Replacements in a minibinder against a YlxR family protein

A lysine in a short loop between helices marks this site, with hydrophobic and acidic side chains nearby. It belongs to the target, a YlxR family protein from a Chloroflexota bacterium. The binder is a helical miniprotein of 89 residues.

Target sequence: MNTRRRHVPQRSCIACKAKTAKRDLLRIVAKPDDGIAFDSGGKLSGRGAYLCVECAVKPLNIRKGRLEHTLRTKIADEEWQAVTAELIDYTAALSQVHTV

Starting binder: QNQFHFLFRRAHLSPREQRILKILLKIMQTIQRMILANMNMISKLKKAKKGGGKRRKRRKRMIKFLNAIIKTLQKASDIVLKMIRRVAQ

Modelled complex:
């Protein structure tokens, strides 16, 4: 009988610093052509910043400059507004539990 | 599975707790949307460079008023977050 290895990659939330499993964090990535994107599928390439769902329900508490520093990119006001709007809507929808 | 499991620390929530959480998250969404709308208005006011004297003073008063609204909404959101945490415990 093989012993199972329980090694789950962990990351820190950029807002609260709490460490948790990477798969439970929301990811924001730096795009190759400047700017940022919310990576809901975990499939985008690039430098990432991670955010726990609890902090993501109040995304406007996240300091834009902190995210710019972590991602090493400048974030236009319009991009910041778009990403925060996405996070606001995404986290509100996560209360829906799949049934049937 | 349940994508909120790490937020809530427990493996399950009752149907009542799930309903309360959904309402609280909707309230939080509304508060955050209101904050964002006020921030967008401030950004637009700061880009407007028309006139001097009285127009500039009126713009500064409006920005101060919008920032006060944002501050109040942030305090309300802190209360809602505490309520979310209590339901998740």

The lysine is target K58. Each candidate carries replacements in the binder and is compared with the current lead, initially the starting design. All structures and binding changes here come from computation, and none has been checked by measurement.

The first candidate, M to D at position 28 with N to L at position 40, is strongly disfavored by the calculation. In the lead, M28 on the second helix rests on target V57 and K58, while N40 hydrogen bonds to target Q81. No reliable pose emerges. A charge beside valine or the loss of a polar partner could be responsible.

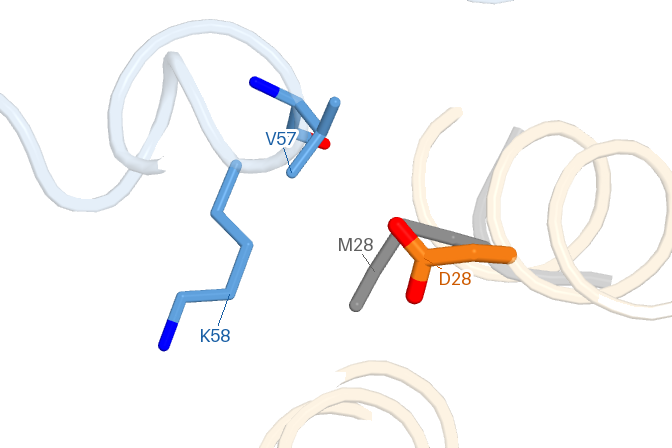
Position 28, M to D, beside target V57 and K58, with the old side chain gray, the new one orange and target residues blue. Each close-up shows one of several predicted models, with close polar atoms joined by dashes; some don't hold up in repeat predictions, and the text doesn't count them.

Pairing L to F at position 36 with K to Y at position 47 is predicted to weaken binding greatly. Both sit on the second helix, L36 against target L60, Q81 and A85, and K47 in a salt bridge with target E78. The candidate's placement is uncertain, but the ring may crowd its site, and tyrosine cannot supply the charge.

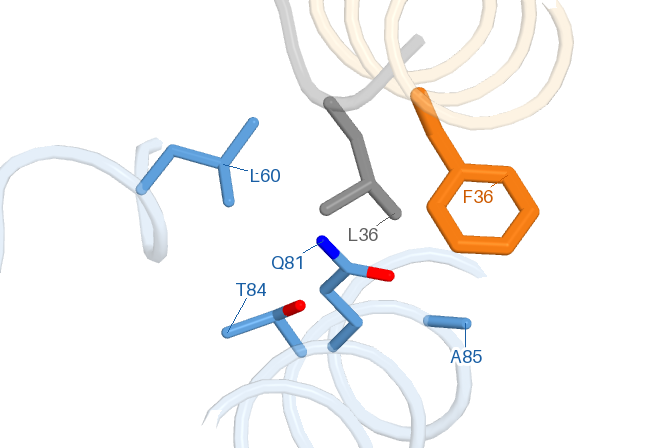
Position 36, L to F, with target L60, Q81, T84 and A85.

With F to L at position 6 and Q to N at position 74, predicted binding is about unchanged. On the first helix, L6 keeps target V53 but gives up D24 and C52. On the third, position 74 only grazes the target either way. Neither original side chain seems essential.

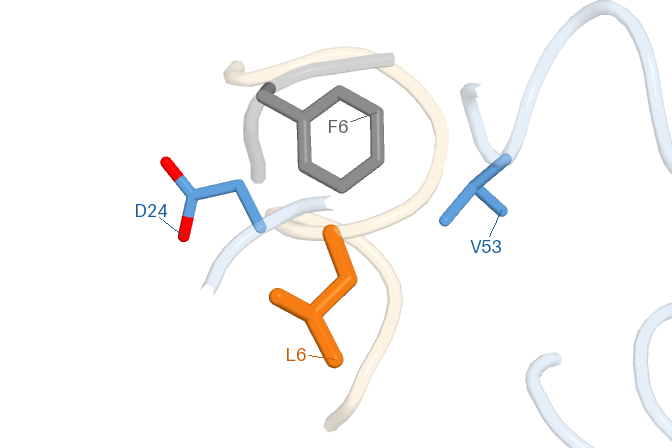
Position 6, F to L, near target D24 and V53, with the old binder overlaid on the new pose.

Q to Y at position 32 plus S to D at position 77 is expected to give a much weaker binder. Q32 normally lies against target K58, P59 and I88, and S77, on the third helix, hydrogen bonds to target K58. Without a dependable pose, the effects of added bulk and added charge cannot be separated.

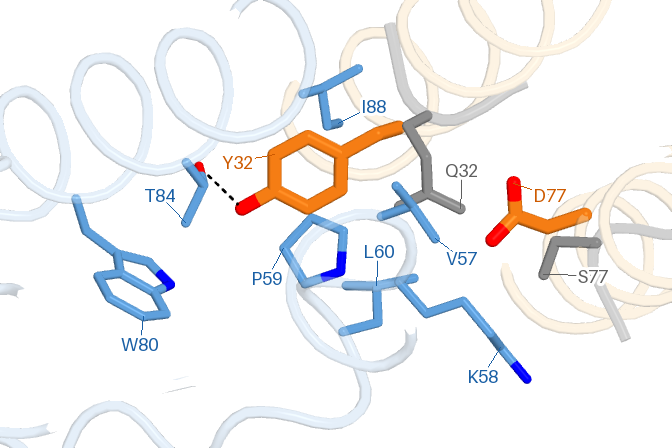
Positions 32, Q to Y, and 77, S to D, with target V57, K58, P59, L60, W80, T84 and I88.

Combining F to L at position 6 with L to F at position 36 is predicted to diminish binding sharply. The binder again has no convincing placement. Since L6 was tolerated earlier, suspicion falls on F36, whose ring may not fit between target L60, Q81 and A85.

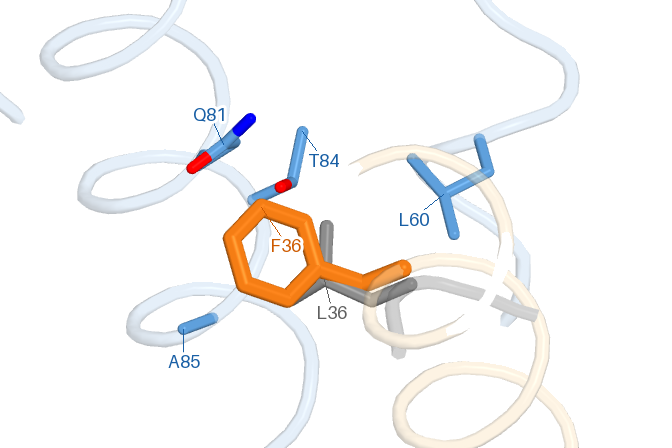
Position 36, L to F, with target L60, Q81, T84 and A85, the variant overlaid on the earlier pose.

F to Y at position 6 and S to G at position 77 leave the calculation essentially indifferent. Y6 only brushes target D24, and G77 loses the hydrogen bond to target K58. Both the original ring packing and the serine hydroxyl appear dispensable.

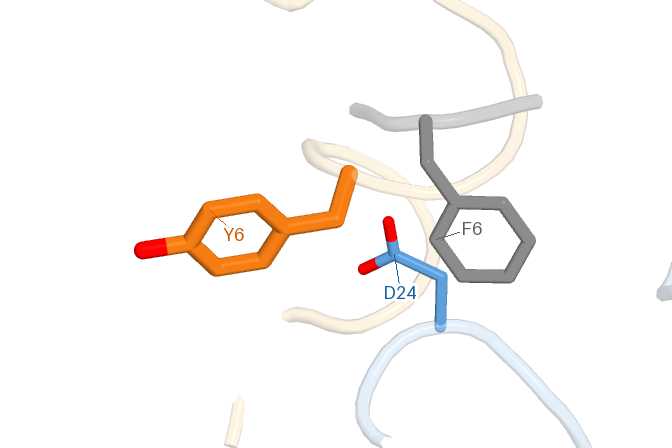
Position 6, F to Y, near target D24, with the old binder overlaid on the new pose.

The candidate with Q to F at position 29 and Q to W at position 32 is heavily disfavored by the calculation. In the lead, Q29 touches target I88 and A92 and hydrogen bonds to D89. No trustworthy pose results. Two large rings a helical turn apart may compete for room around target I88, or one alone may be the obstacle.

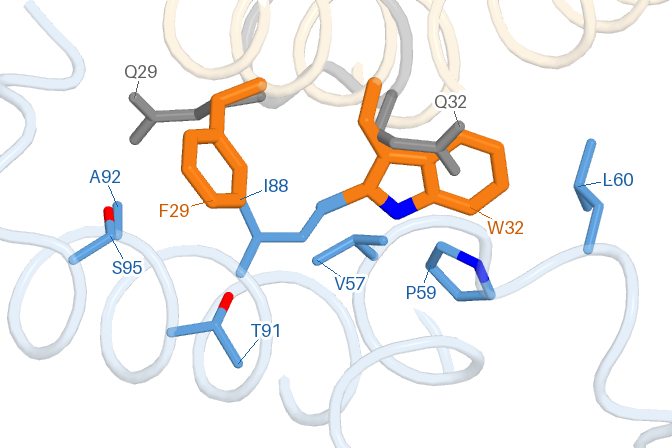
Positions 32, Q to W, and 29, Q to F, with target V57, P59, L60, I88, T91, A92 and S95.

Q to R at position 29 with L to I at position 81 is predicted to weaken binding considerably. R29 keeps only target A92, forming no salt bridge to replace the hydrogen bond with target D89. Binder residue 81, on the third helix, moves from target K58 to E54, and binder L36 loses target L60. Thinner packing at the center plausibly explains the drop.

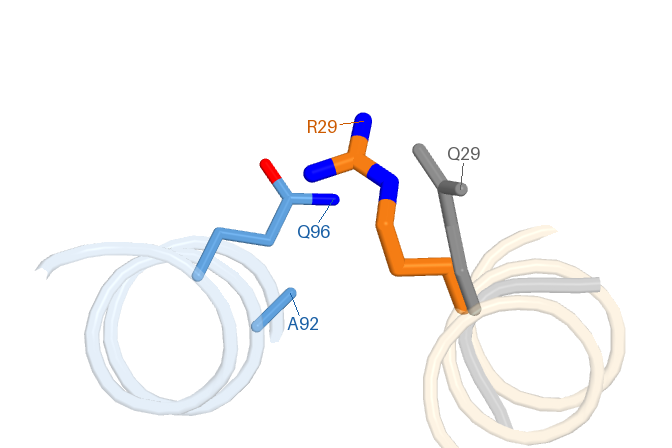
Position 29, Q to R, near target A92 and Q96, with the old binder overlaid on the new pose.

I to L at position 35 together with S to E at position 77 is expected to make a far weaker binder. L35 still meets target L60. E77 touches target K58 without forming a salt bridge, while binder D78 loses its own bridge to that lysine and M28 loses contact with it. A second acid may disturb the existing pairing, although L35 could contribute.

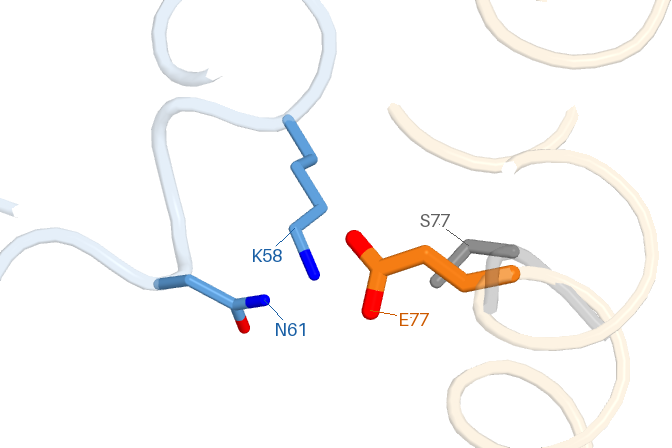
Position 77, S to E, with target K58 and N61.

For Q to R at position 32 and L to A at position 81, the calculation is strongly unfavorable and yields no reliable pose. Both original residues touch target K58. Arginine would bring a like charge near it, and alanine would remove cover from its hydrocarbon stem.

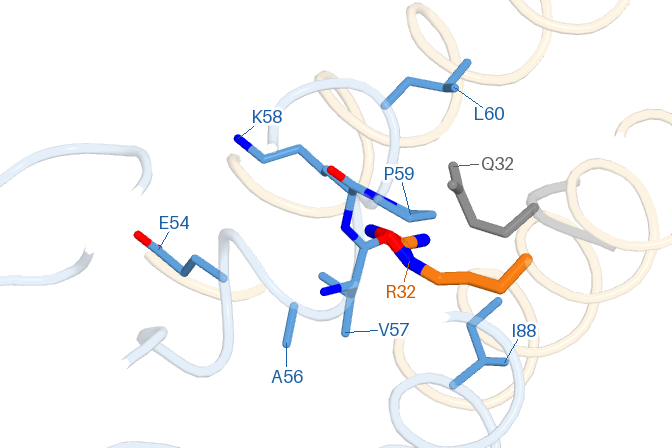
Position 32, Q to R, with target E54, A56, V57, K58, P59, L60 and I88.

Q to Y at position 32 with R to Y at position 85 is predicted to diminish binding greatly. The pose is unresolved, but tyrosine cannot reproduce the salt bridge from R85, on the third helix, to target E54. Larger residues at 32 have fared poorly each time, suggesting limited room, though always alongside another replacement.

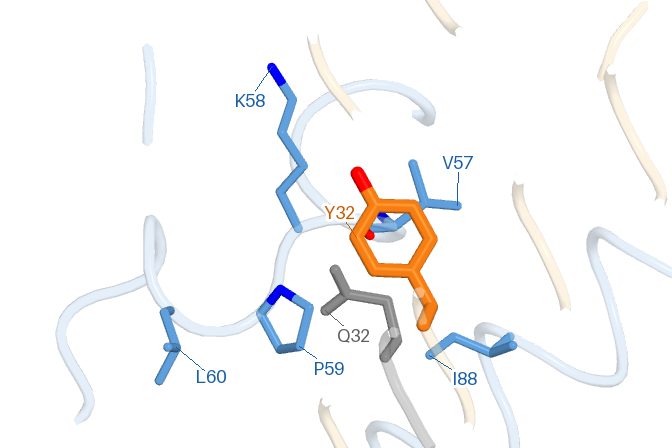
Position 32, Q to Y, with target V57, K58, P59, L60 and I88.

F to R at position 6 and K to L at position 22 make little difference to predicted binding. R6 finds no lasting partner, while L22, on the second helix, touches target S95 as lysine did. Elsewhere, binder Q29 loses its hydrogen bond to target D89 and Q32 gains one to the backbone of target L60, perhaps an even trade.

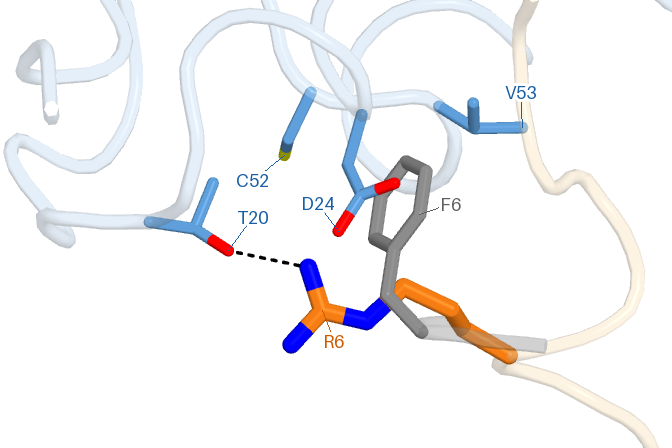
Position 6, F to R, with target T20, D24, C52 and V53.

M to V at position 28 plus L to N at position 36 is expected to bind about as well as the current lead. V28 retains only target V57, and N36 only target L60. Binder Q32 and Q74 gain hydrogen bonds to the target loop, possibly compensating. Position 36 thus seems to accept a compact polar residue more readily than a ring.

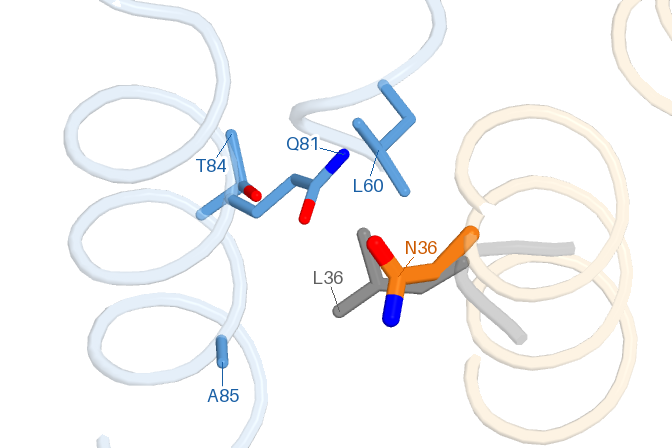
Position 36, L to N, with target L60, Q81, T84 and A85.

Q to F at position 29 with S to T at position 43 is predicted to strengthen binding. F29 gives up the hydrogen bond to target D89 but spreads across V57, I88, T91 and A92, a largely nonpolar patch suited to a ring. Farther along the second helix, S43 scarcely reached target D77, whereas T43 rests on target E78 and hydrogen bonds to Q81. Binder Q32 also bonds to the backbone of target L60. Either replacement may drive the gain, and the earlier loss with F29 now seems tied to its partner W32. This candidate becomes the current lead.

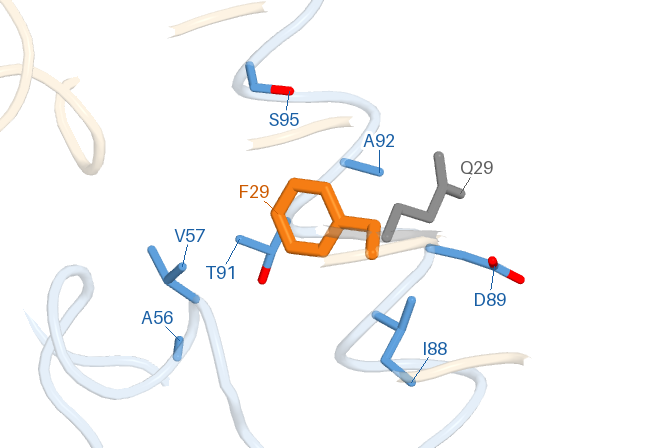
Position 29, Q to F, with target A56, V57, I88, D89, T91, A92 and S95.

On that background, F to L at position 4 with Q to L at position 32 is disfavored by the calculation. L4, on the first helix, keeps target V53 and L94 but loses S95. L32 touches target V57 and I88 but leaves K58, P59 and L60, and its side chain cannot hydrogen bond. The binder shifts, bringing its R85 near the like charge of target K58. Glutamine's polar tip may therefore matter as well as its size. The current lead stands.

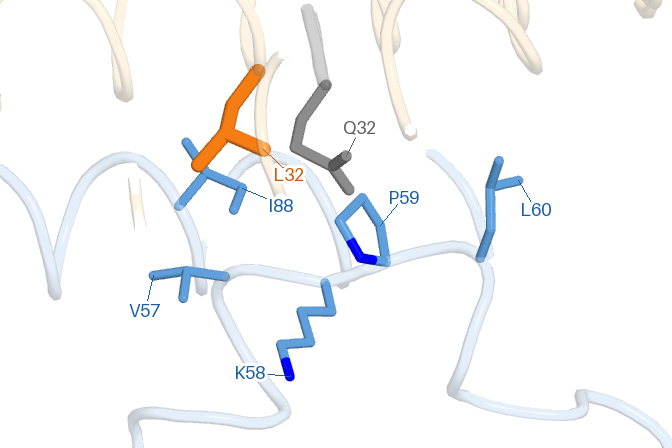
Position 32, Q to L, with target V57, K58, P59, L60 and I88.

R to G at position 9 with N to R at position 40 is predicted to boost binding. Position 9, in a binder loop, has no persistent target contact before or after. N40 only skims target Q81 in the current lead, while the longer R40 lies against it. Binder Q32 gains a hydrogen bond to target N61, and Q74 one to the backbone of target L60. Better reach at 40 is a plausible cause, but an indirect effect of glycine cannot be excluded. Both replacements are kept.

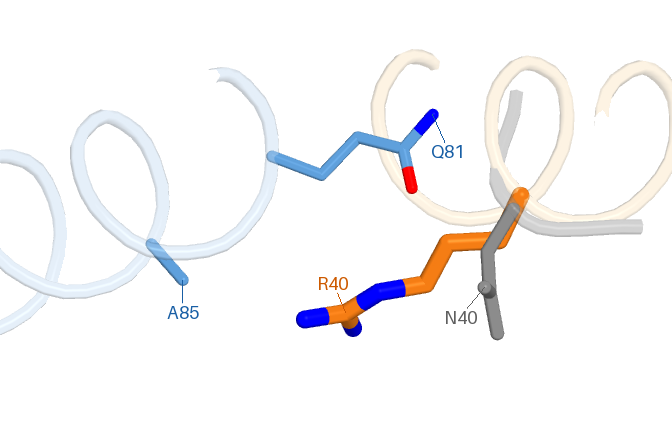
Position 40, N to R, with target Q81 and A85.

This candidate is the best overall, carrying G9, F29, R40 and T43. It has a confidently modelled interface and is expected to be a much stronger binder than the start.

Final binder: QNQFHFLFGRAHLSPREQRILKILLKIMFTIQRMILANMRMITKLKKAKKGGGKRRKRRKRMIKFLNAIIKTLQKASDIVLKMIRRVAQ

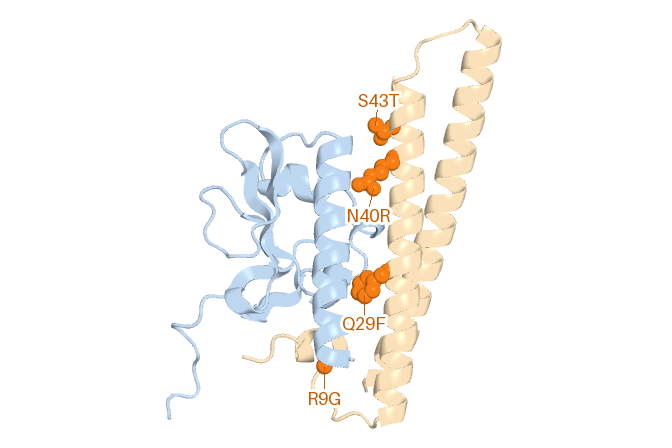
The final complex, target pale blue and binder pale orange, with side chains that differ from the start as orange spheres.

The predictions favor an interface carried mainly by the binder's second helix. They favor an aromatic ring at 29 over target V57, I88, T91 and A92, and glutamine at 32 to hydrogen bond with target L60 and N61. Flexible or aliphatic side chains at 28, 35, 36 and 39 cover target V57 and L60, while the long R40 and small polar T43 engage target Q81. The favored design also keeps salt bridges from binder R33, K47, D78 and R85 to target D89, E78, K58 and E54, respectively. Position 6 is permissive.

Because replacements came in pairs, the cautions are inferences. The predictions argue against bulky or purely hydrophobic residues at 32, a ring at 36 and an acid at 77, and more tentatively against an acid at 28 or changes to binder L81.